The target is uL24, a protein of the large ribosomal subunit, here from Cytophagales. The site is a surface made mostly of strands, with a few loop residues, and the binder is an antibody Fv.

Target sequence: MAINKELPVKLHVKSGDTVKVIAGDERGKTGVIKSVNRVTQRVIVDGLNLVTKHNKPSAKSPQGGITKMEAPMHVSNVQAIDPKTGDRVRKAPVTKKA

Starting design: VH: QVQLQESGPGLVKPSETLSLTCTVSGFSLSDDSGHWVRQAPGKGLEWLGVIFTDGNTNYNTPFTSRLTISVDTSKNQFSLKLSSVTAADTAVYYCARGAYQAFDHWGQGTLVTVSS VL: EIVLTQSPDFQSVTPKEKVTITCRASQSVRELLHWYQQKPDQSPKLLIKHASELESGIPSRFSGSGSGTDFTLTINSLEAEDAATYYCQQSFALPYTFGQGTKLEIK

The predicted pose of the binder on its target:
Amino acid sequence: MAINKELPVKLHVKSGDTVKVIAGDERGKTGVIKSVNRVTQRVIVDGLNLVTKHNKPSAKSPQGGITKMEAPMHVSNVQAIDPKTGDRVRKAPVTKKA
Amino acid sequence: QVQLQESGPGLVKPSETLSLTCTVSGFSLSDDSGHWVRQAPGKGLEWLGVIFTDGNTNYNTPFTSRLTISVDTSKNQFSLKLSSVTAADTAVYYCARGAYQAFDHWGQGTLVTVSS
Amino acid sequence: EIVLTQSPDFQSVTPKEKVTITCRASQSVRELLHWYQQKPDQSPKLLIKHASELESGIPSRFSGSGSGTDFTLTINSLEAEDAATYYCQQSFALPYTFGQGTKLEIK
Repeated sequence: MAINKELPVKLHVKSGDTVKVIAGDERGKTGVIKSVNRVTQRVIVDGLNLVTKHNKPSAKSPQGGITKMEAPMHVSNVQAIDPKTGDRVRKAPVTKKA
Repeated sequence: QVQLQESGPGLVKPSETLSLTCTVSGFSLSDDSGHWVRQAPGKGLEWLGVIFTDGNTNYNTPFTSRLTISVDTSKNQFSLKLSSVTAADTAVYYCARGAYQAFDHWGQGTLVTVSS
Repeated sequence: EIVLTQSPDFQSVTPKEKVTITCRASQSVRELLHWYQQKPDQSPKLLIKHASELESGIPSRFSGSGSGTDFTLTINSLEAEDAATYYCQQSFALPYTFGQGTKLEIK
């Protein structure tokens, strides 16, 4: 009876972890997780999966402009790694034996 | 528009706890991370730690046993507590917004002196 | 921990000259390297993000280049107000780290 609760909310990563992207356009790249959404099972990795946002001029940003933002990635597309060695951690258990 | 401001006592006795608050406006701490950085007189910048938008924290290695960073999102404030201070902790303390992979806005800094 | 080493530590420069400051990382940080300017008694100010992206409001005489481990901040025609200490900073991995700083003074 705990399968839904344990699987969706037990993520192998947290903010501050270094991860390697294992699928998609950012495959092979490494970065630090800056946000985890446990409901959607998505992470934002600092500097990765950048998308262009066109900001219209406003009172807060009179010139408007273009900014880059990290778009979320599903946790299945990232793998925790040891930032010192770059070695991966097995996908099911998160960083066993520090 | 985006502003950060450090506040707290400027003088702390050795062995006591240094406590600072960063009050932010123009953005929400639920949207962007808060960082603490310090600078000893005449020295370079030293990153202390972060509180992420999900409430997780991470502290620079020398500070893991002494440093606590917390947030009050309803007040749009985050804080620093550094226990067991010594003269080596005398520094200007800055809070900064972590956005767009960098520290794009900084507080004015507050000098904390550790002295008897 | 990723160590960032800047060069030079100090440079005395003449206005209008081209100035180059380097930052070398102990391991690849890709493009997650940022540059800050700090004038005396002021907070740091972001100049360049992602190695080469000029921050809004920063004069175009500032530029950044590099990727991986070797990065350069360039001031193409030094102005008197550019006298400051410059820091590189990486956001590739925690703990985030700064270079030791490069102080520029006007002759």

Every structure and binding outcome here is computed, with no affinity measurement behind it. Binder residues carry H: for the heavy chain or L: for the light, and target residues have no prefix. Numbering is sequential along each chain.

In the starting model, H:F52 rests against S15, G16 and K34, while H:D54 hydrogen-bonds to S15. H:Q101 meets D46, L:F92 meets T30 and L:L94 meets G16. Each variant is built from and compared with the parent, the best design so far, which carries forward unless beaten.

## Variant 1: both CDR3 loops

Do H:Q101->H and L:F92->Q give better affinity than the parent has?

Prediction: No, poorer affinity. The original side chains lie against D46 and T30, but the variant cannot be placed reliably on the target. Either mutation could be responsible.

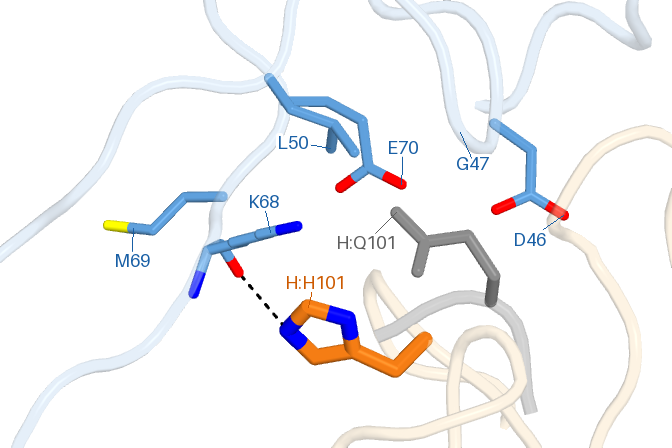
H:Q101->H near D46 and G47, with the old side chain gray, the new one orange and target residues blue. These views use one predicted model apiece and draw its polar contacts as dashes; the text goes by what most predictions agree on, which may be fewer bonds.

## Variant 2: replacing two phenylalanines

Which binds more tightly, the parent or the variant with H:F52->D, H:T53->S, L:E53->D and L:F92->V?

Prediction: The parent, by far. Both phenylalanines lie against the target, whereas H:T53 only grazes it and L:E53 makes no lasting contact. Losing the rings is a plausible cause, though the variant has no dependable pose to inspect.

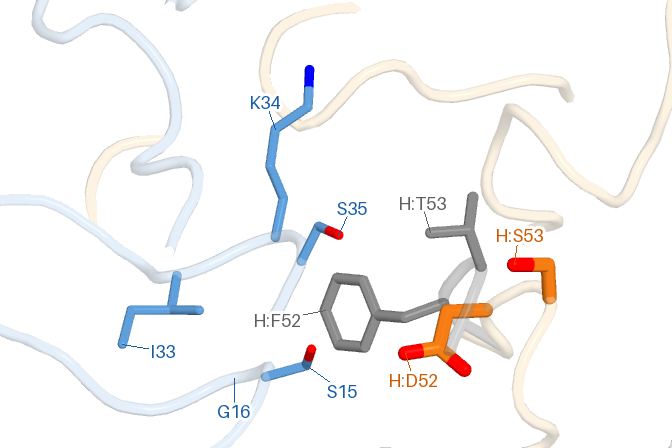
H:F52->D and H:T53->S laid onto the parent's pose, near S15, G16 and K34.

## Variant 3: CDR-H3 and the light chain

Would H:Q101->G, L:E53->D, L:S56->I and L:F92->M compromise the binder's hold?

Prediction: Yes, probably severely. Glycine removes the side chain that meets D46, and methionine replaces the ring on T30. The other two positions have no stable contact to lose, making them weaker suspects, but the variant's own contacts are uncertain.

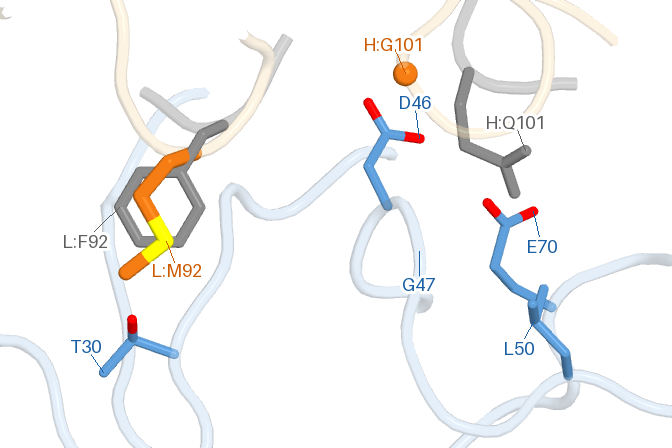
L:F92->M and H:Q101->G, with T30, D46 and G47.

## Variant 4: rings and amides

Do H:D54->N, H:Y100->W, L:L32->Y and L:S91->N improve on the parent's affinity?

Prediction: No, affinity is much poorer. In the parent, H:D54 bonds to S15, H:Y100 brushes K68, and neither light-chain residue engages steadily. An altered hydrogen bond or added bulk could be the trouble, but no clear pose emerges to settle it.

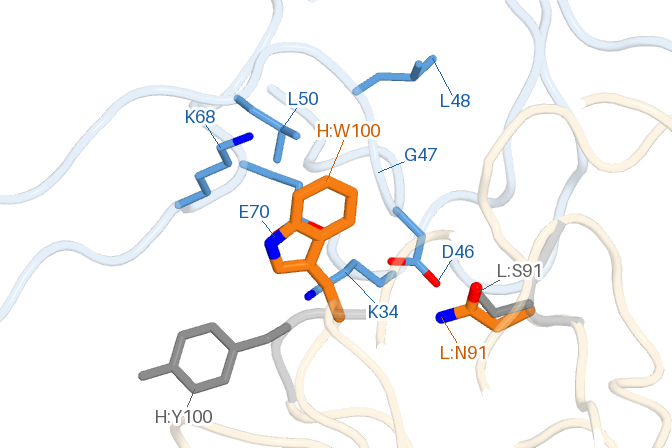
H:Y100->W and L:S91->N laid onto the parent's pose, with D46, L50 and K68.

## Variant 5: an acid at H:52

Compare the H:F52->E variant with the parent: which binds more tightly?

Prediction: The parent, by a wide margin. The ring covering S15, G16 and K34 is gone, and the binder's placement becomes unreliable. An acid near a lysine may look attractive, but this spot seems to favor a broad nonpolar face over a complementary charge.

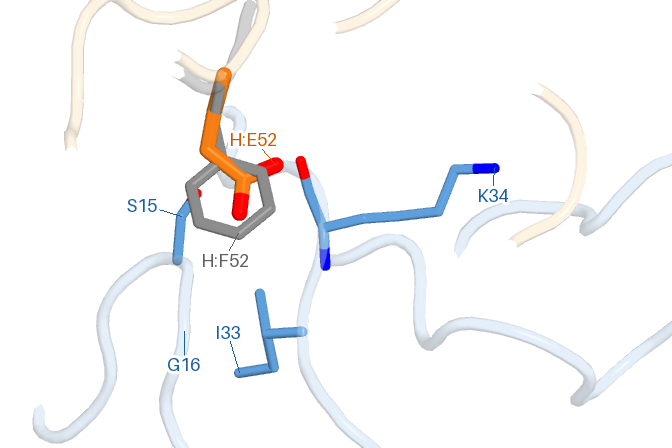
H:F52->E laid onto the parent's pose, beside S15, G16 and K34.

## Variant 6: leucine at H:53

Would H:T53->L loosen the binder's hold?

Prediction: Unlikely; the hold probably tightens greatly, and this becomes the parent. Threonine only skims K34 and S35. Leucine settles against both, and its backbone hydrogen-bonds to that of K34. Elsewhere, H:Q101 gains a bond to the T30 backbone and L:Q27 reaches K84. The larger nonpolar side chain may seat the loop against the target strand, helping the rest of the interface close.

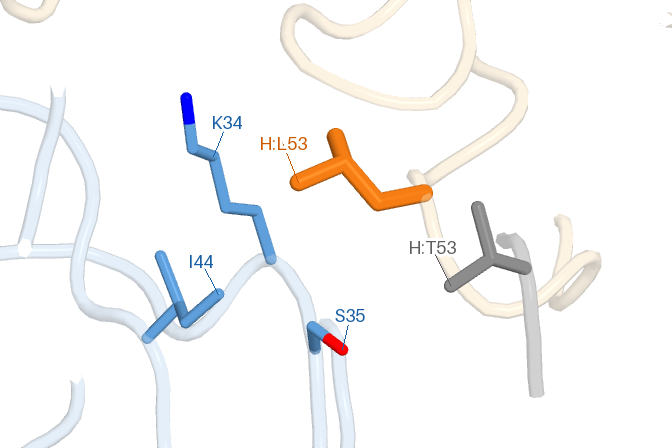
H:T53->L beside K34, S35 and I44.

## Variant 7: an amide at H:52

Does H:F52->Q give better affinity than the parent has?

Prediction: No, far poorer affinity. Phenylalanine covers S15, G16, V32 and K34. With glutamine the binder adopts a different pose, in which the new side chain bonds to the backbones of P83 and K84 and touches T85 and G86. Since a neutral polar residue also fares badly, the lost ring probably matters more than charge.

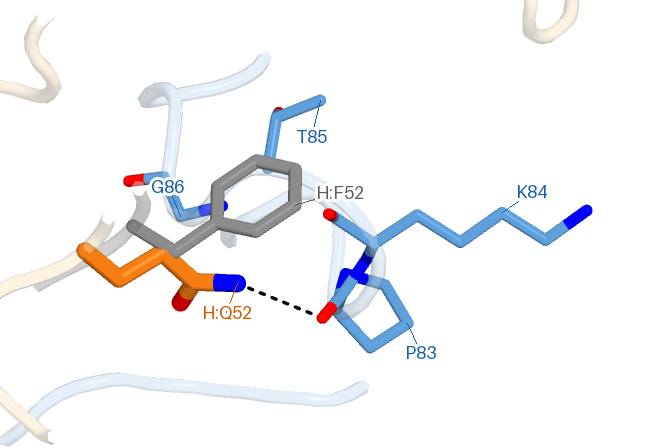
H:F52->Q near P83, K84, T85 and G86, with the parent laid onto the new pose.

## Variant 8: redistributing aromatics

Which binds more tightly, the parent or the variant with H:D31->Y, H:Q101->H, L:Q27->W and L:F92->S?

Prediction: The parent, by a long way. L:F92 lies across T18, T30, I81 and P83 and bonds to T18 through its backbone, while serine makes only glancing contact. H:H101 keeps a bond to D46 but loses the one to T30. H:Y31 preserves the old contacts, and L:W27 trades a bond to P83 for packing there.

Nearby, L:L32 leaves T30 and L:Y96 leaves V32, although L:L94 reaches V32. The losses at L:92 and H:101 are the likeliest causes, but neither is tested alone.

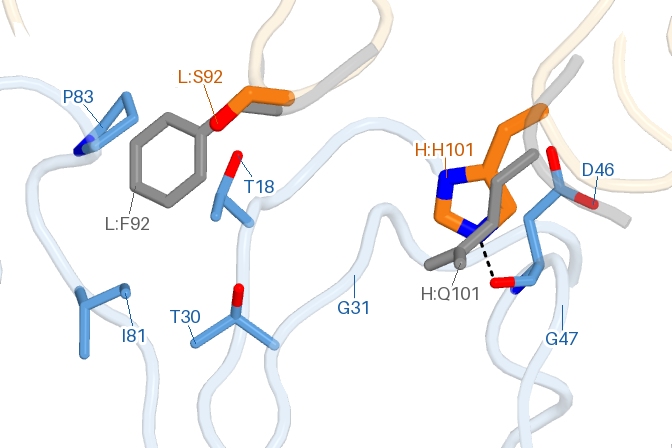
H:Q101->H and L:F92->S, with T18, T30, D46 and P83.

## Variant 9: within CDR-H3

Would H:G98->D and H:Y100->H compromise the hold?

Prediction: Unlikely; it probably tightens, and both mutations carry forward. Histidine keeps tyrosine's contacts with D46, L50 and K68 and adds a hydrogen bond to E70, a natural partner for a ring NH. H:D98 replaces an unengaged glycine with a negative charge near D46, which would normally be unfavorable.

H:L53 also gains I44, while H:D31 loses M69 and L:Q27 loses K84. The E70 bond may outweigh the costs, but the two mutations' effects cannot be separated.

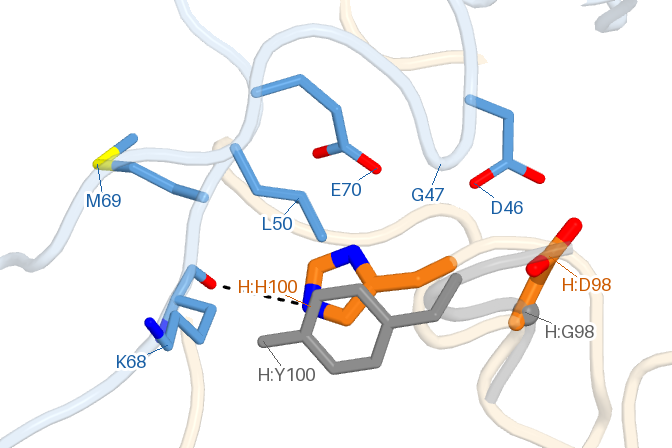
H:Y100->H and H:G98->D, with D46, L50, K68 and E70.

## Variant 10: small polar side chains

Do H:L53->D and H:Q101->S improve affinity over the parent?

Prediction: No, affinity falls sharply. Aspartate puts a charge where leucine nestles against K34, S35 and I44, and serine is probably too short to bridge T30 and D46 as glutamine does. Without a trustworthy pose, both explanations remain inferences.

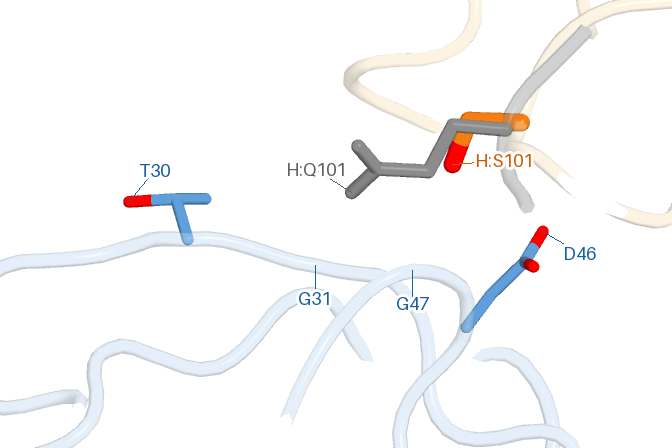
H:Q101->S laid onto the parent's pose, near T30 and D46.

## Variant 11: tyrosine and arginine

Compare the parent with the H:L53->Y and L:F92->R variant: which binds more tightly?

Prediction: The parent, by a large margin. Tyrosine may be too bulky for leucine's place beside I44, and arginine brings charge to the patch of T18, T30 and P83. Where either new side chain ends up is unresolved.

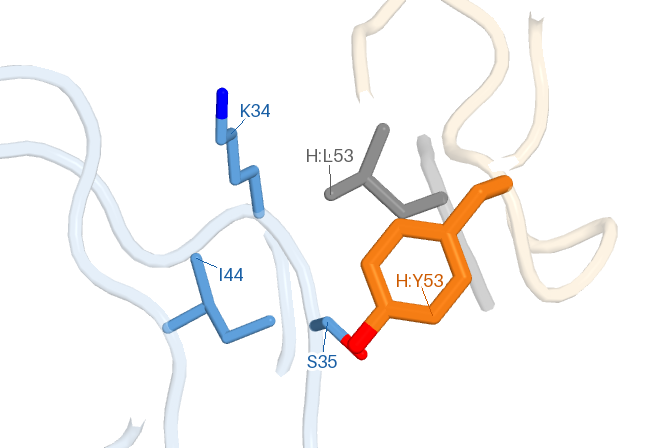
H:L53->Y laid onto the parent's pose, beside K34, S35 and I44.

## Variant 12: the glycine in CDR-H2

Would H:G55->E weaken the binder's hold?

Prediction: Yes, probably by a great deal. The glycine has no persistent target contact and the variant has no reliable pose, so contacts do not explain this result. Glycine allows unusual backbone angles, but any effect on loop shape here is a guess.

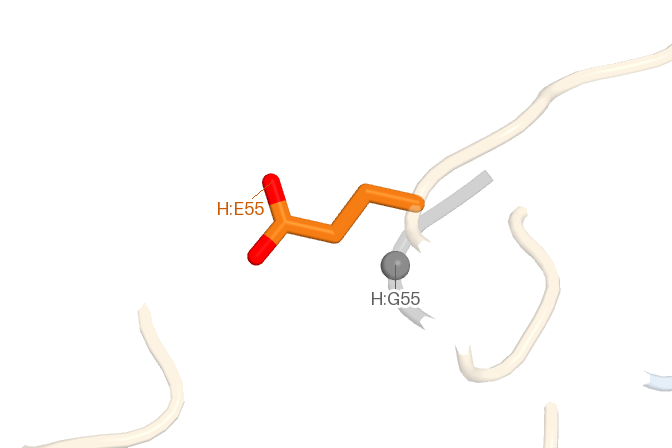
H:G55->E, with no target residue close enough to draw.

## Variant 13: removing polar groups

Do H:D32->Y, H:D54->S, H:Y59->F and L:R30->S give better affinity than the parent has?

Prediction: No, much poorer affinity. In the parent, H:D32 forms a salt bridge with K34, H:D54 bonds to S15 and the V36 backbone, and L:R30 bonds to T30 and the G28 backbone. H:Y59 has no regular partner. The variant's placement is uncertain, but disrupting that polar network probably costs it.

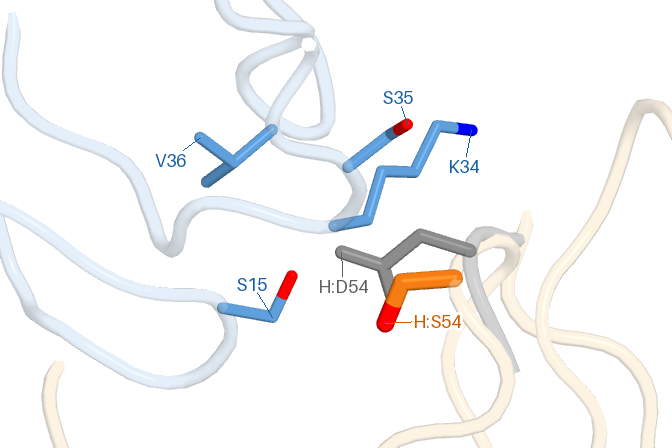
H:D54->S laid onto the parent's pose, near S15, S35 and V36.

## Variant 14: two aspartates

Which binds more tightly, the parent or the variant with H:D32->E and H:D54->R?

Prediction: The parent, by far. Glutamate keeps the charge that pairs with K34 but lengthens its reach. Arginine reverses the charge and adds bulk beside S15 and V36. With no convincing pose, this only suggests that short acids suit one or both positions.

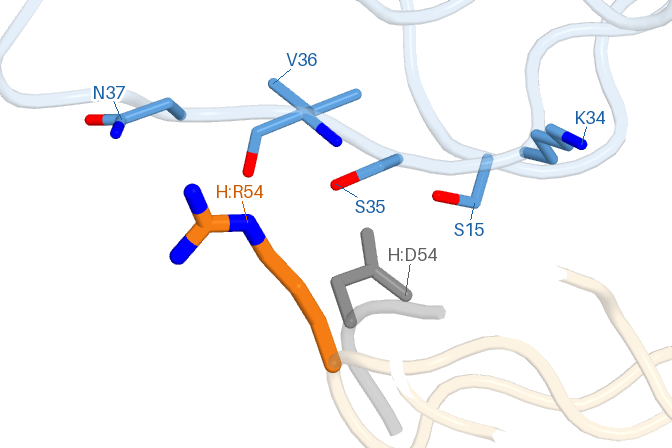
H:D54->R laid onto the parent's pose, near S15, K34 and V36.

## Variant 15: branched side chains and an acid

Would H:D31->I, H:G55->E, L:Q27->I and L:E55->V compromise the hold?

Prediction: Unlikely; it probably tightens, and all four mutations join the parent. H:I31 keeps the backbone bond to K34 and adds contact with nonpolar M69. L:I27 gives up a bond to the P83 backbone to lie against P83 and K84. Neither H:55 nor L:55 engages steadily, before or after.

The isoleucines' packing is a plausible source of the gain, though neither is isolated. H:G55->E, so damaging alone, is tolerated in this company, and the contacts do not say why.

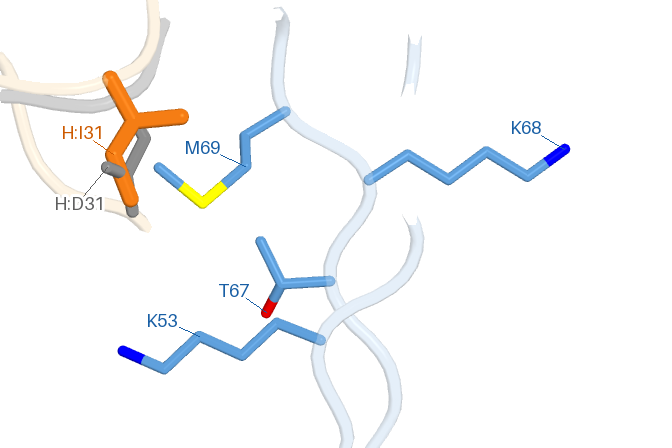
H:D31->I, with T67, K68 and M69.

## Variant 16: two heavy-chain loops

Do H:L53->P, H:D98->R, H:H100->G and H:Q101->S improve on the parent's affinity?

Prediction: No, poorer affinity. Arginine turns the like-charge pairing with D46 into a salt bridge, but glycine and serine reduce their positions' bonds and packing to faint touches. Proline, which has no backbone NH, still meets K34 but loses the backbone bond, along with S35 and I44. H:F52 also loses V32, and L:R30 its bond to G28. The salt bridge apparently cannot repay all that.

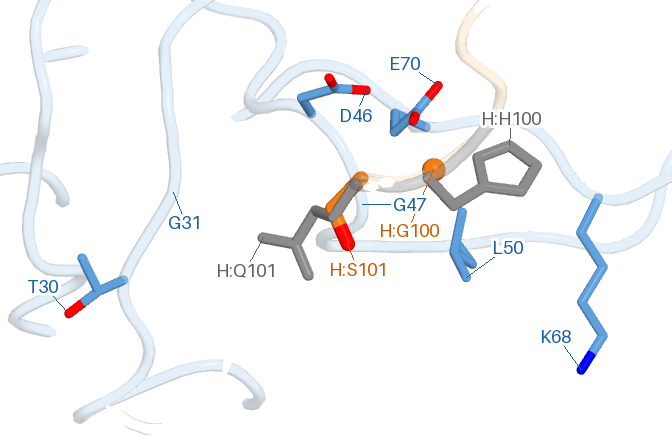
H:H100->G and H:Q101->S, with T30, D46, K68 and E70.

## Variant 17: nonpolar replacements

Which binds more tightly, the parent or the variant with H:F52->W, H:D54->V, H:Q101->L and L:A93->L?

Prediction: The parent, by a wide margin. Valine and leucine cannot make the side-chain hydrogen bonds of H:D54 and H:Q101. Larger residues may also crowd the places where H:F52 meets V32 and L:A93 meets P83. No reliable pose is available to distinguish these causes.

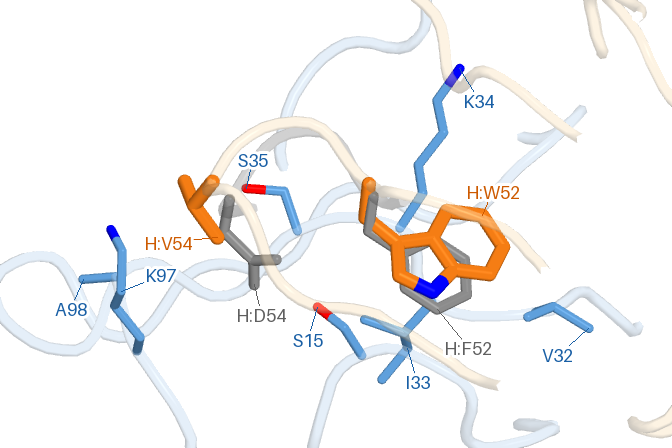
H:F52->W and H:D54->V laid onto the parent's pose, near S15, V32 and K34.

## What this target wants

The best design is variant 15, predicted to bind far better than the start. It carries H:D31->I, H:T53->L, H:G55->E, H:G98->D, H:Y100->H, L:Q27->I and L:E55->V.

Final design: VH: QVQLQESGPGLVKPSETLSLTCTVSGFSLSIDSGHWVRQAPGKGLEWLGVIFLDENTNYNTPFTSRLTISVDTSKNQFSLKLSSVTAADTAVYYCARDAHQAFDHWGQGTLVTVSS VL: EIVLTQSPDFQSVTPKEKVTITCRASISVRELLHWYQQKPDQSPKLLIKHASELVSGIPSRFSGSGSGTDFTLTINSLEAEDAATYYCQQSFALPYTFGQGTKLEIK

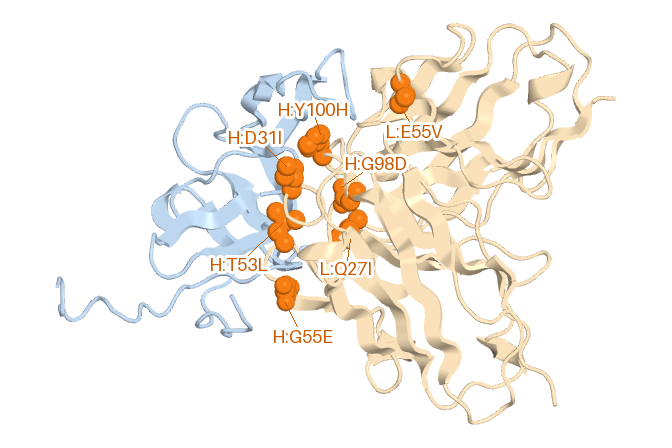
The final complex, with the target pale blue, the binder pale orange and side chains that differ from the start as orange spheres.

The predictions most clearly favor phenylalanine at H:52 and leucine at H:53, both supported by single mutations. Together they put nonpolar surface against the strand around K34, secured by a backbone hydrogen bond.

The other preferences are inferred from combined mutations. They favor short acids at H:32 for K34 and at H:54 for S15 and V36, histidine at H:100 to reach E70, and glutamine at H:101 to link T30 and D46. For packing, they favor phenylalanine at L:92 over T18, T30, I81 and P83, with isoleucines at H:31 and L:27 against M69 and P83.

The predictions argue against polar replacements for the interface phenylalanines, shrinking H:100 and H:101 together, and trading established hydrogen bonds for bulk or a lone salt bridge. Even positions without target contact need care, since the predicted effect of glutamate at H:55 depends on the mutations that accompany it.